# Minibinder substitutions at the surface of the resolvase RusA

The surface covered by the binder is mainly one face of a β-sheet, together with a flanking helix and a loop, on RusA, a prophage-encoded Holliday junction resolvase from Succinivibrio. The starting design is a 79-residue helical minibinder.

Target sequence: MKISFFVPGKPRGKGRPRFFKGHAVTDSKTREYEALVGERAQAAMNDLARCIGLKEADAIIDKPCDVYVVAFFAVPKSYSKVKRECALNQVLKPNKPDADNIAKIVLDGMNGIAFSDDAHVWRVVCEKRYSDTIEGVQVNVYWEEV

Starting binder: MKTKLELLVEVLEKFKKKYPLYASMLADLIEQVKKSGNPENYIKPAKGLGKMKGYPEEEQKFNRDLAAEYEKLVEKSNQ

Predicted starting complex, target first:
Amino acid sequence: MKISFFVPGKPRGKGRPRFFKGHAVTDSKTREYEALVGERAQAAMNDLARCIGLKEADAIIDKPCDVYVVAFFAVPKSYSKVKRECALNQVLKPNKPDADNIAKIVLDGMNGIAFSDDAHVWRVVCEKRYSDTIEGVQVNVYWEEV
Amino acid sequence: MKTKLELLVEVLEKFKKKYPLYASMLADLIEQVKKSGNPENYIKPAKGLGKMKGYPEEEQKFNRDLAAEYEKLVEKSNQ
């Protein structure tokens, strides 16, 4: 069993909450990107439910699953020609956001949509790459049928 | 005479029917391709994912097959 979806736009990470006056604060762009993850995950789950003949609520993943995340970053325009070539050849890798924070926003965006509880995710693979053609996050989720 | 953009859209529509699990993702990709006007923005990443070590083999094959079908149609249209 599997789903696949793509989340367009600059990849964002979800780090530790910052606190201001006793309240957790997350910027609006991060919340919007997490919501977009959820939207694209929901569309993929709807496709799955349709393909296997289940109601959408019955298609939710409640089993151990793998999550694969590939984040594509634009090469900064300030890079020299040599540095740009290193980035596009995958010699130079994106430093920020941290890969675990990218995985976090993807898992949080899917929680309650693709899987009932992110505790079902027993393996996460997250890669960051530069690209000169696309910007976004490719997500794949795999689990076994019973 | 079909443009490269039109050929890519044809491939994506074919794959949308062939891979119903990916229907919504491919529908969104078709809309994005029509807006950008540059097929290479999508074929180059597909080739990259088709060769990405550690990426699931089924997804590598999907991406390779998509890129190969596009290139086949482009080559045919140049004859």

The target's sheet presents nonpolar side chains such as Phe6, Val70 and Phe72 alongside Lys2, Asn140 and Tyr142. Its helix contributes Arg40, Asp47 and Leu48, and its loop Asp132, Thr133 and Ile134.

All structures and reported effects on binding come from computation, not experiment. Each step makes substitutions in the incumbent, the best design so far, and is compared with it.

## 1. L21T/S24G

Binder Leu21, in a loop, rests against target Lys2, Leu48 and Cys51. Ser24, in helix 2, contacts target Ala43 and hydrogen-bonds to Asp47.

The variant greatly underperforms in silico, and the starting design stays. No reliable binding arrangement emerges. Threonine offers less nonpolar surface, while glycine removes a hydroxyl and tends to weaken helices, so either could be responsible.

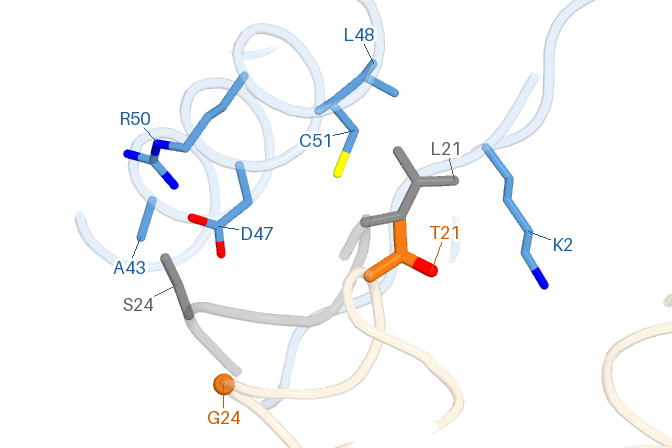
L21T/S24G near target Lys2, Asp47, Leu48 and Cys51, with old side chains in gray, new ones in orange and target residues in blue. The close-ups each come from a single predicted structure, whose polar contacts are dashed; the text follows the consensus of the predictions, so the two can differ.

## 2. D28V/K44R

Binder Asp28, in helix 2, forms a salt bridge with target Arg40. Lys44, in helix 3, pairs with target Asp132 and touches Thr133.

The modelled interface improves, and this variant becomes the incumbent. Val28 lies against target Pro8 and Arg40, and Arg44 reaches Leu88. Binder Leu29 and Gln32 also gain contacts with target Phe6 and Pro8, respectively. Added nonpolar contact may outweigh the original salt bridges, although neither substitution can be credited alone.

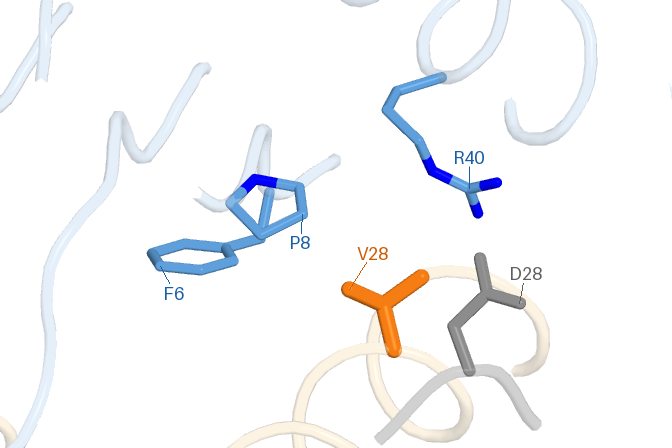
D28V beside target Phe6, Pro8 and Arg40.

## 3. V28I/E59D

Binder Val28 contacts target Pro8 and Arg40. Glu59, in helix 4, forms a salt bridge with target Lys2, touches Asn140 and hydrogen-bonds to Tyr142.

Together the substitutions are expected to hurt and are dropped. Ile28 keeps the same partners, as does Asp59, which even adds a hydrogen bond to target Asn140. Binder Tyr55 trades close contact with target Asn140 for Val70, but the contacts offer no clear explanation.

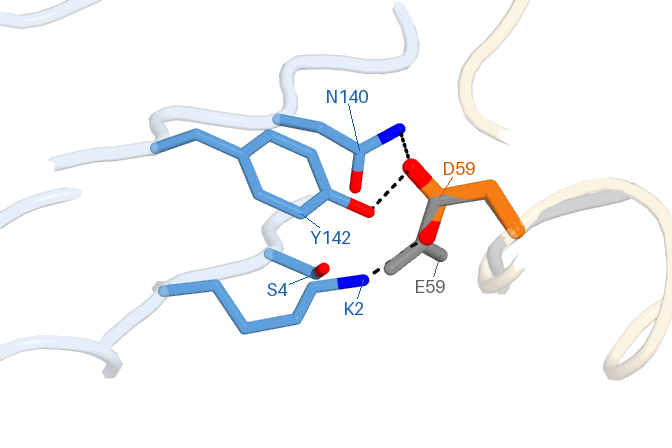
E59D among target Lys2, Asn140 and Tyr142.

## 4. L49W

Binder Leu49, in helix 3, sits on target Val70 and Phe72, a nonpolar patch of the sheet.

Tryptophan is computed to be strongly unfavorable, so leucine stays. Trp49 touches only Phe72, and neighboring binder Pro45 loses target Phe72 and Ile134. The rigid indole probably fits this space poorly and displaces the surrounding helix.

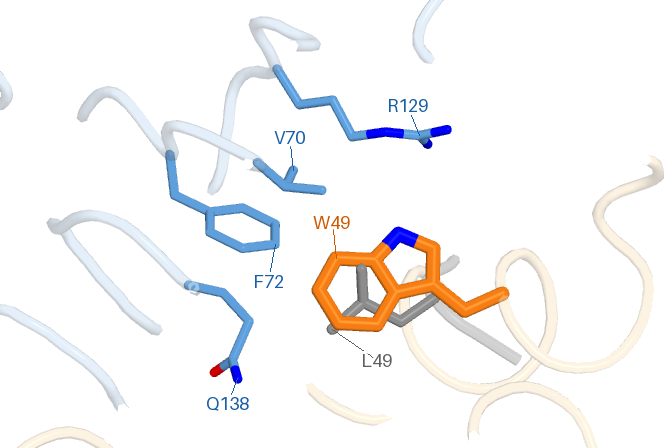
L49W over target Val70 and Phe72.

## 5. N41G

Binder Asn41, in helix 3, lies against the target loop, hydrogen-bonding to Asp132 and, through its backbone, to Thr133.

The glycine variant outperforms the incumbent in silico and replaces it. Gly41 only grazes the loop, and a backbone hydrogen bond from binder Tyr42 to target Thr133 disappears too. The contacts do not account for the gain, though removing the side chain may relieve crowding.

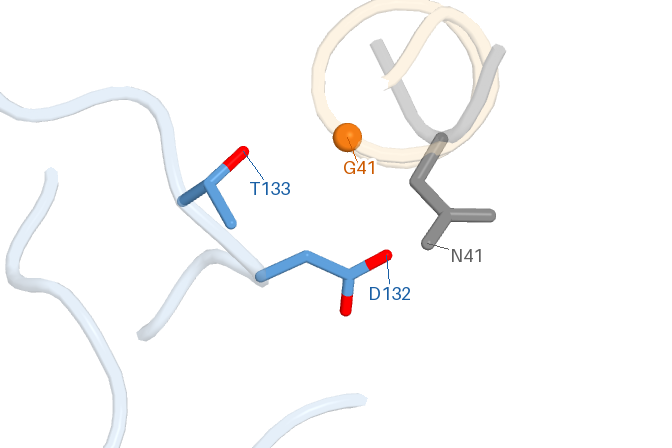
N41G next to target Asp132 and Thr133.

## 6. G48F/Y55R

Binder Gly48, in helix 3, makes a backbone hydrogen bond to target Arg129. Tyr55, in a loop, lies against target Tyr68 and Asn140 and hydrogen-bonds to the latter.

The modelled interface deteriorates, and the pair is discarded. Phe48 contacts target Gln90 and Arg129. Arg55 keeps Tyr68, bonds to the backbone of Val69 and forms a salt bridge with Glu127. However, binder Leu49 loses target Val70, and binder Glu59 loses its salt bridge to target Lys2. The new contacts may come at the expense of more useful ones.

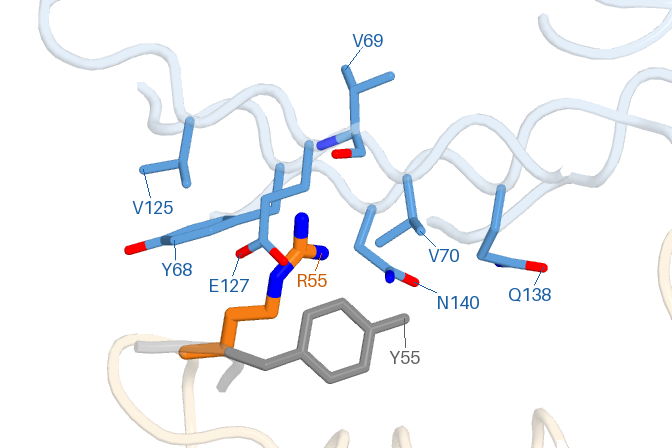
Y55R near target Tyr68, Val69, Glu127 and Asn140.

## 7. K51E

Binder Lys51, in helix 3, has no persistent contact with the target.

The charge reversal is computed to be neutral and is not retained. Glu51 also finds no partner, consistent with a position outside the interface.

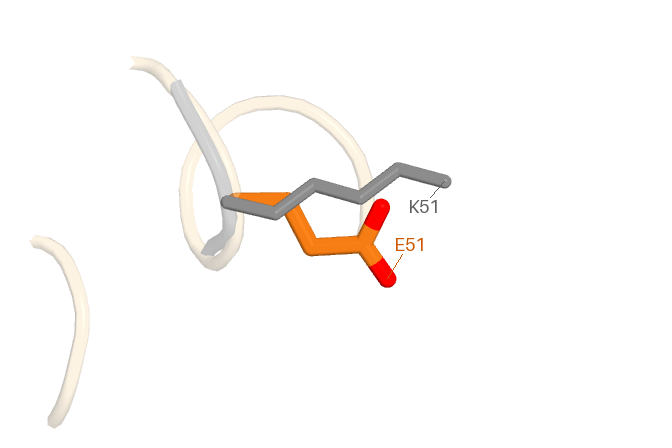
K51E, with no target residue close enough to be drawn.

## 8. L21Y/Y22D

Binder Leu21 touches target Lys2 and Leu48. Its loop neighbor Tyr22 lies against target Lys2 and Ser4 and hydrogen-bonds to Lys2.

Predicted binding is essentially unchanged, and the incumbent stands. Tyr21 spreads over target Leu48, Cys51 and Ile52. Asp22 forms a salt bridge with target Lys2, while binder Glu58 loses its own. One ion pair appears simply to replace another.

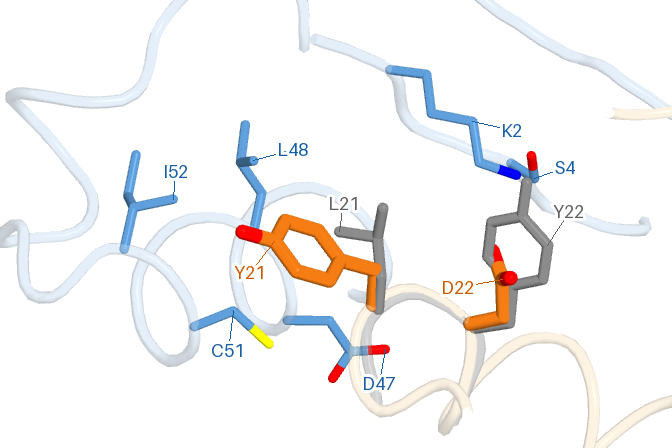
L21Y/Y22D near target Lys2, Ser4, Leu48, Cys51 and Ile52.

## 9. A23L/Q32S

In helix 2 of the binder, Ala23 is at the fringe of target Asp47, and Gln32 contacts target Pro8.

The variant performs about as well as the incumbent in silico and is set aside. Leu23 only skims target Asp47 and Arg50, and Ser32 has little contact with Phe6 or Pro8. Both positions seem peripheral in this design.

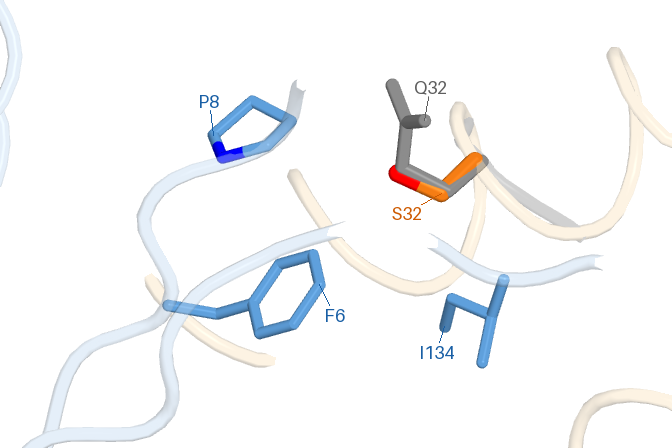
Q32S near target Phe6, Pro8 and Ile134.

## 10. M25E/E59M

Binder Met25, in helix 2, covers target Ser4 and Phe5. Glu59 links target Lys2, Asn140 and Tyr142.

This exchange is expected to hurt badly and is rejected. Glu25 hydrogen-bonds to target Ser4 and Gln138, but Met59 makes only glancing contacts, and binder Leu49 loses target Val70. Partly burying a charge at position 25 and removing the carboxylate at 59 are both plausible costs.

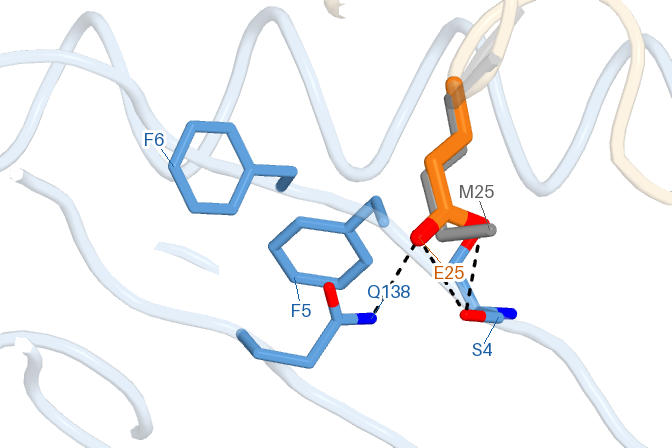
M25E beside target Ser4, Phe5, Phe6 and Gln138.

## 11. P45F

Binder Pro45, in helix 3, touches target Phe72.

Phenylalanine leaves the modelled interface no better or worse, and proline remains. Phe45 reaches target Phe6 and Ile134 as well as Phe72. The site evidently has room for a large nonpolar group, but the extra contact brings no predicted gain.

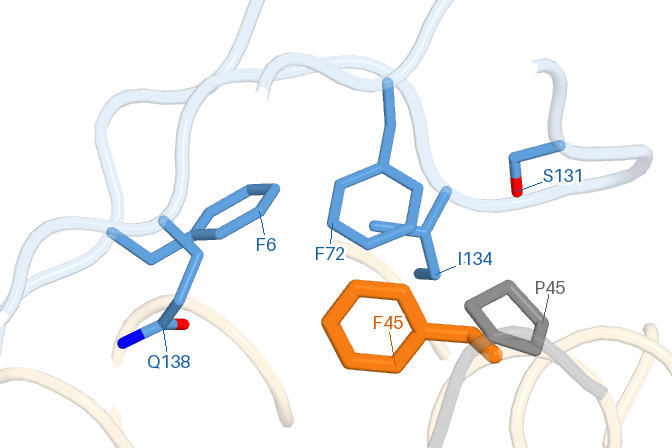
P45F among target Phe6, Phe72 and Ile134.

## 12. L49I

Binder Leu49 spans target Val70 and Phe72.

Its isomer underperforms in silico and is not kept. Ile49 retains Phe72 but loses Val70, as tryptophan does, though with a smaller penalty. Since leucine and isoleucine are equal in size, shape is the likely issue: leucine branches farther from the backbone and can reach both partners.

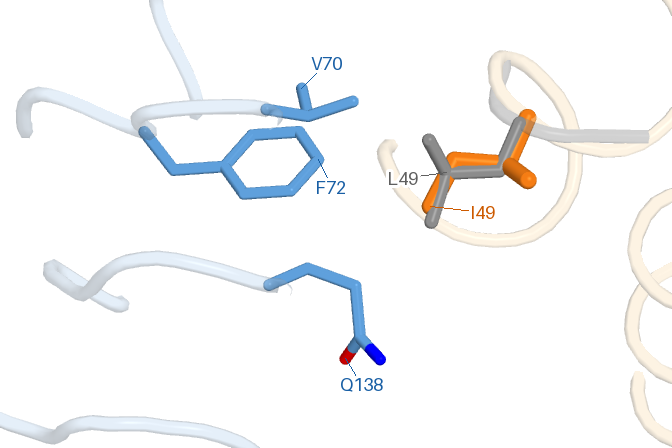
L49I over target Val70 and Phe72.

## 13. Y22F/R44E

Binder Tyr22 hydrogen-bonds to target Lys2 and touches Ser4. Arg44 now pairs with target Glu85 and lies against Leu88.

The combination is computed to be unfavorable, leaving the incumbent in place. Phe22 keeps the ring contacts without the hydrogen bond, and Glu44 loses the salt bridge and hardly reaches the target. Either the missing hydroxyl or a negative charge near target Glu85 and Asp132 could explain the decline.

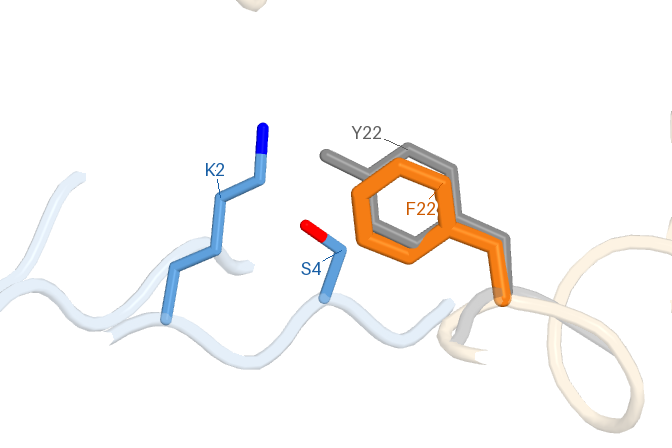
Y22F beside target Lys2 and Ser4.

## 14. P45R/L49H

Binder Pro45 and Leu49, a helical turn apart, share target Phe72, and Leu49 also covers Val70.

The variant falls far below the incumbent in silico and is abandoned. Its placement on the target is too uncertain to assign contacts. A charged and a polar side chain are probably ill suited to this nonpolar patch, though their effects cannot be separated.

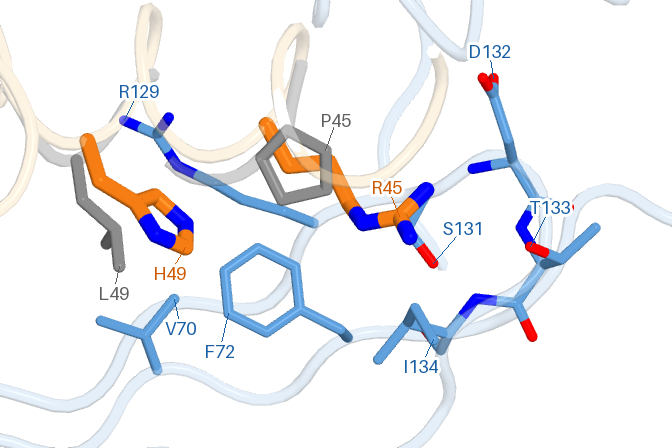
P45R/L49H, overlaid on the incumbent's pose, near target Val70, Phe72 and Ile134.

## 15. L21I/P45V

Binder Leu21 contacts target Lys2 and Leu48, and Pro45 contacts target Phe72.

These substitutions are expected to help, and both pass into the new incumbent. Ile21 adds target Cys51, which binder Pro20 gives up, and Val45 adds target Ile134. Binder Leu29 also reaches target Ile134, and binder Ser36 hydrogen-bonds to target Thr133. A closer fit against the target loop may be responsible. Reaching Ile134 from position 45 seems insufficient alone, since phenylalanine does so without predicted benefit.

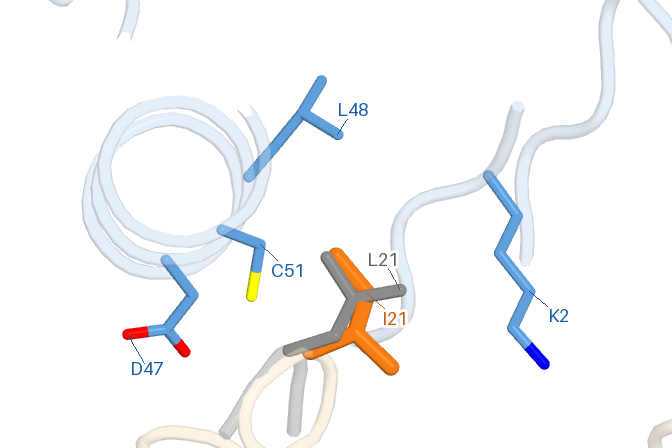
L21I near target Lys2, Leu48 and Cys51.

## 16. G41R/E59K

Binder Gly41 lies just off target Asp132 and Thr133. Glu59 maintains its contacts with target Lys2, Asn140 and Tyr142.

The modelled interface deteriorates sharply, and neither substitution is kept. The binder adopts a different pose, with Arg41 against target Asp58, Ile60 and Asp62, and Lys59 against target Val146. In the original pose, Lys59 would face the like charge of target Lys2 and Arg41 might crowd the loop, so either could drive the move.

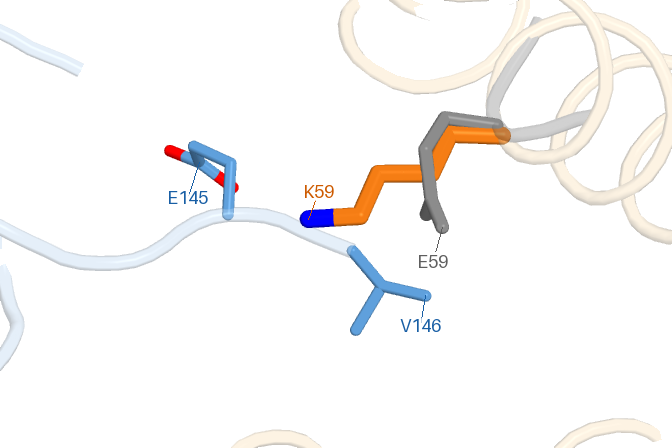
E59K near target Glu145 and Val146, with the earlier binder superimposed on the variant.

## 17. I21L/R44K

Binder Ile21 touches target Lys2, Leu48 and Cys51. Arg44 contacts target Leu88 and now forms its salt bridge with Asp132.

Restoring both starting residues has little computed effect, so the incumbent is retained. Leu21 keeps all of isoleucine's partners, while Lys44 makes no lasting contact. This suggests that Ile21 and Arg44 are dispensable here, and points indirectly to Val45 in step 15.

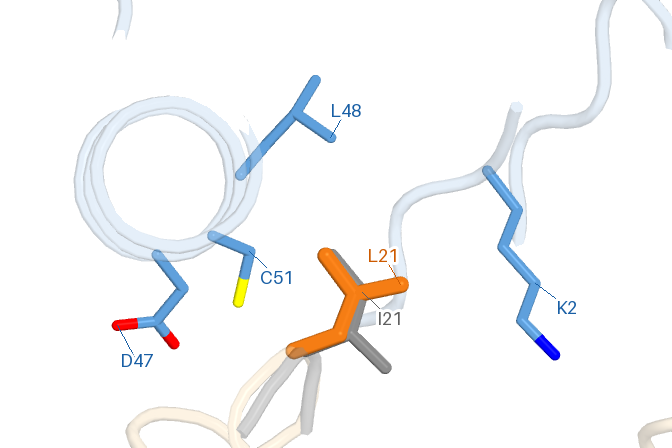
I21L beside target Lys2, Leu48 and Cys51.

## 18. Q32H/E58P

Binder Gln32 is only loosely associated with target Phe6, Pro8 and the loop. Glu58, in helix 4, forms a salt bridge with target Lys2.

The pair underperforms in silico and is not adopted. His32 contacts target Phe6 and Ile134 and bonds to the backbone of Glu135, but binder Leu29 and Ser36 lose interactions with that loop. Pro58 gives up the salt bridge and may disturb its helix. Either set of losses could outweigh the gains.

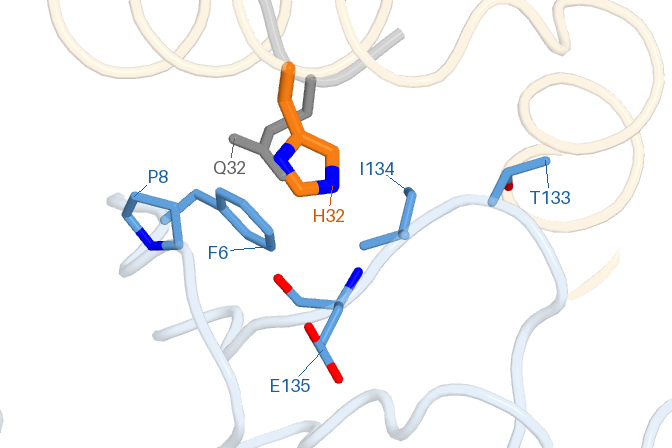
Q32H near target Phe6, Ile134 and Glu135.

## 19. V28D/R44Q

Binder Val28 rests on target Pro8, and Arg44 engages target Leu88 and Asp132.

The modelled interface is about as good as before, and the incumbent holds. Asp28 restores the salt bridge to target Arg40 and touches Phe6, while Gln44 has no stable partner. Binder Gln32 gains contacts with target Ile134 and Glu135. The residues introduced in step 2 thus appear replaceable in this later background.

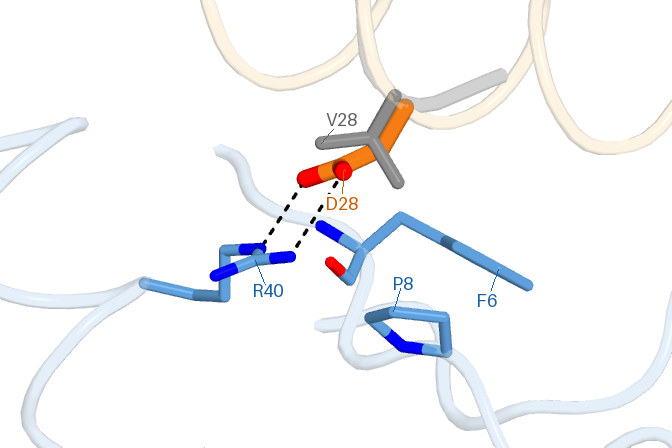
V28D beside target Phe6, Pro8 and Arg40.

## The resulting design and what the target favors

The best design is that of step 15, carrying L21I/D28V/N41G/K44R/P45V. It far outperforms the starting design in silico, and its interface is predicted with confidence.

Final binder: MKTKLELLVEVLEKFKKKYPIYASMLAVLIEQVKKSGNPEGYIRVAKGLGKMKGYPEEEQKFNRDLAAEYEKLVEKSNQ

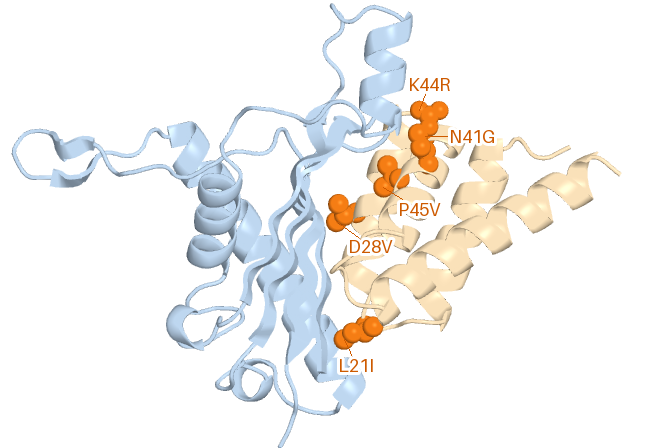
The final complex, with the target in pale blue, the binder in pale orange and side chains that differ from the start as orange spheres.

The predictions favor well-fitted nonpolar side chains over the target's sheet. The clearest preference is binder Leu49, which spans target Val70 and Phe72 where isoleucine and tryptophan do not. Beside it, position 45 suits valine and tolerates phenylalanine. Binder Met25 and Leu29 cover target Phe5 and Phe6, and position 21 accepts leucine or isoleucine against target Leu48 and Cys51.

Around this core, the predictions favor polar partners for target Lys2, supplied by binder Tyr22, Glu58 and Glu59. Every variant that replaces Glu59 fares worse, although each carries a second substitution. Paired substitutions likewise give indirect support to binder Ser24 against target Asp47, Gly48 against Arg129, and Tyr55 against Tyr68 and Asn140. At the target loop, glycine is preferred to asparagine at binder position 41, with binder Ser36 and Asn38 providing hydrogen bonds.

Binder positions 23, 28, 32, 44 and 51 appear more permissive, though an acid at 44 is suspect. The modelled results argue against charged or polar groups over the target's nonpolar patch, a positive charge facing its Lys2, and added bulk that gains new contacts while displacing established ones.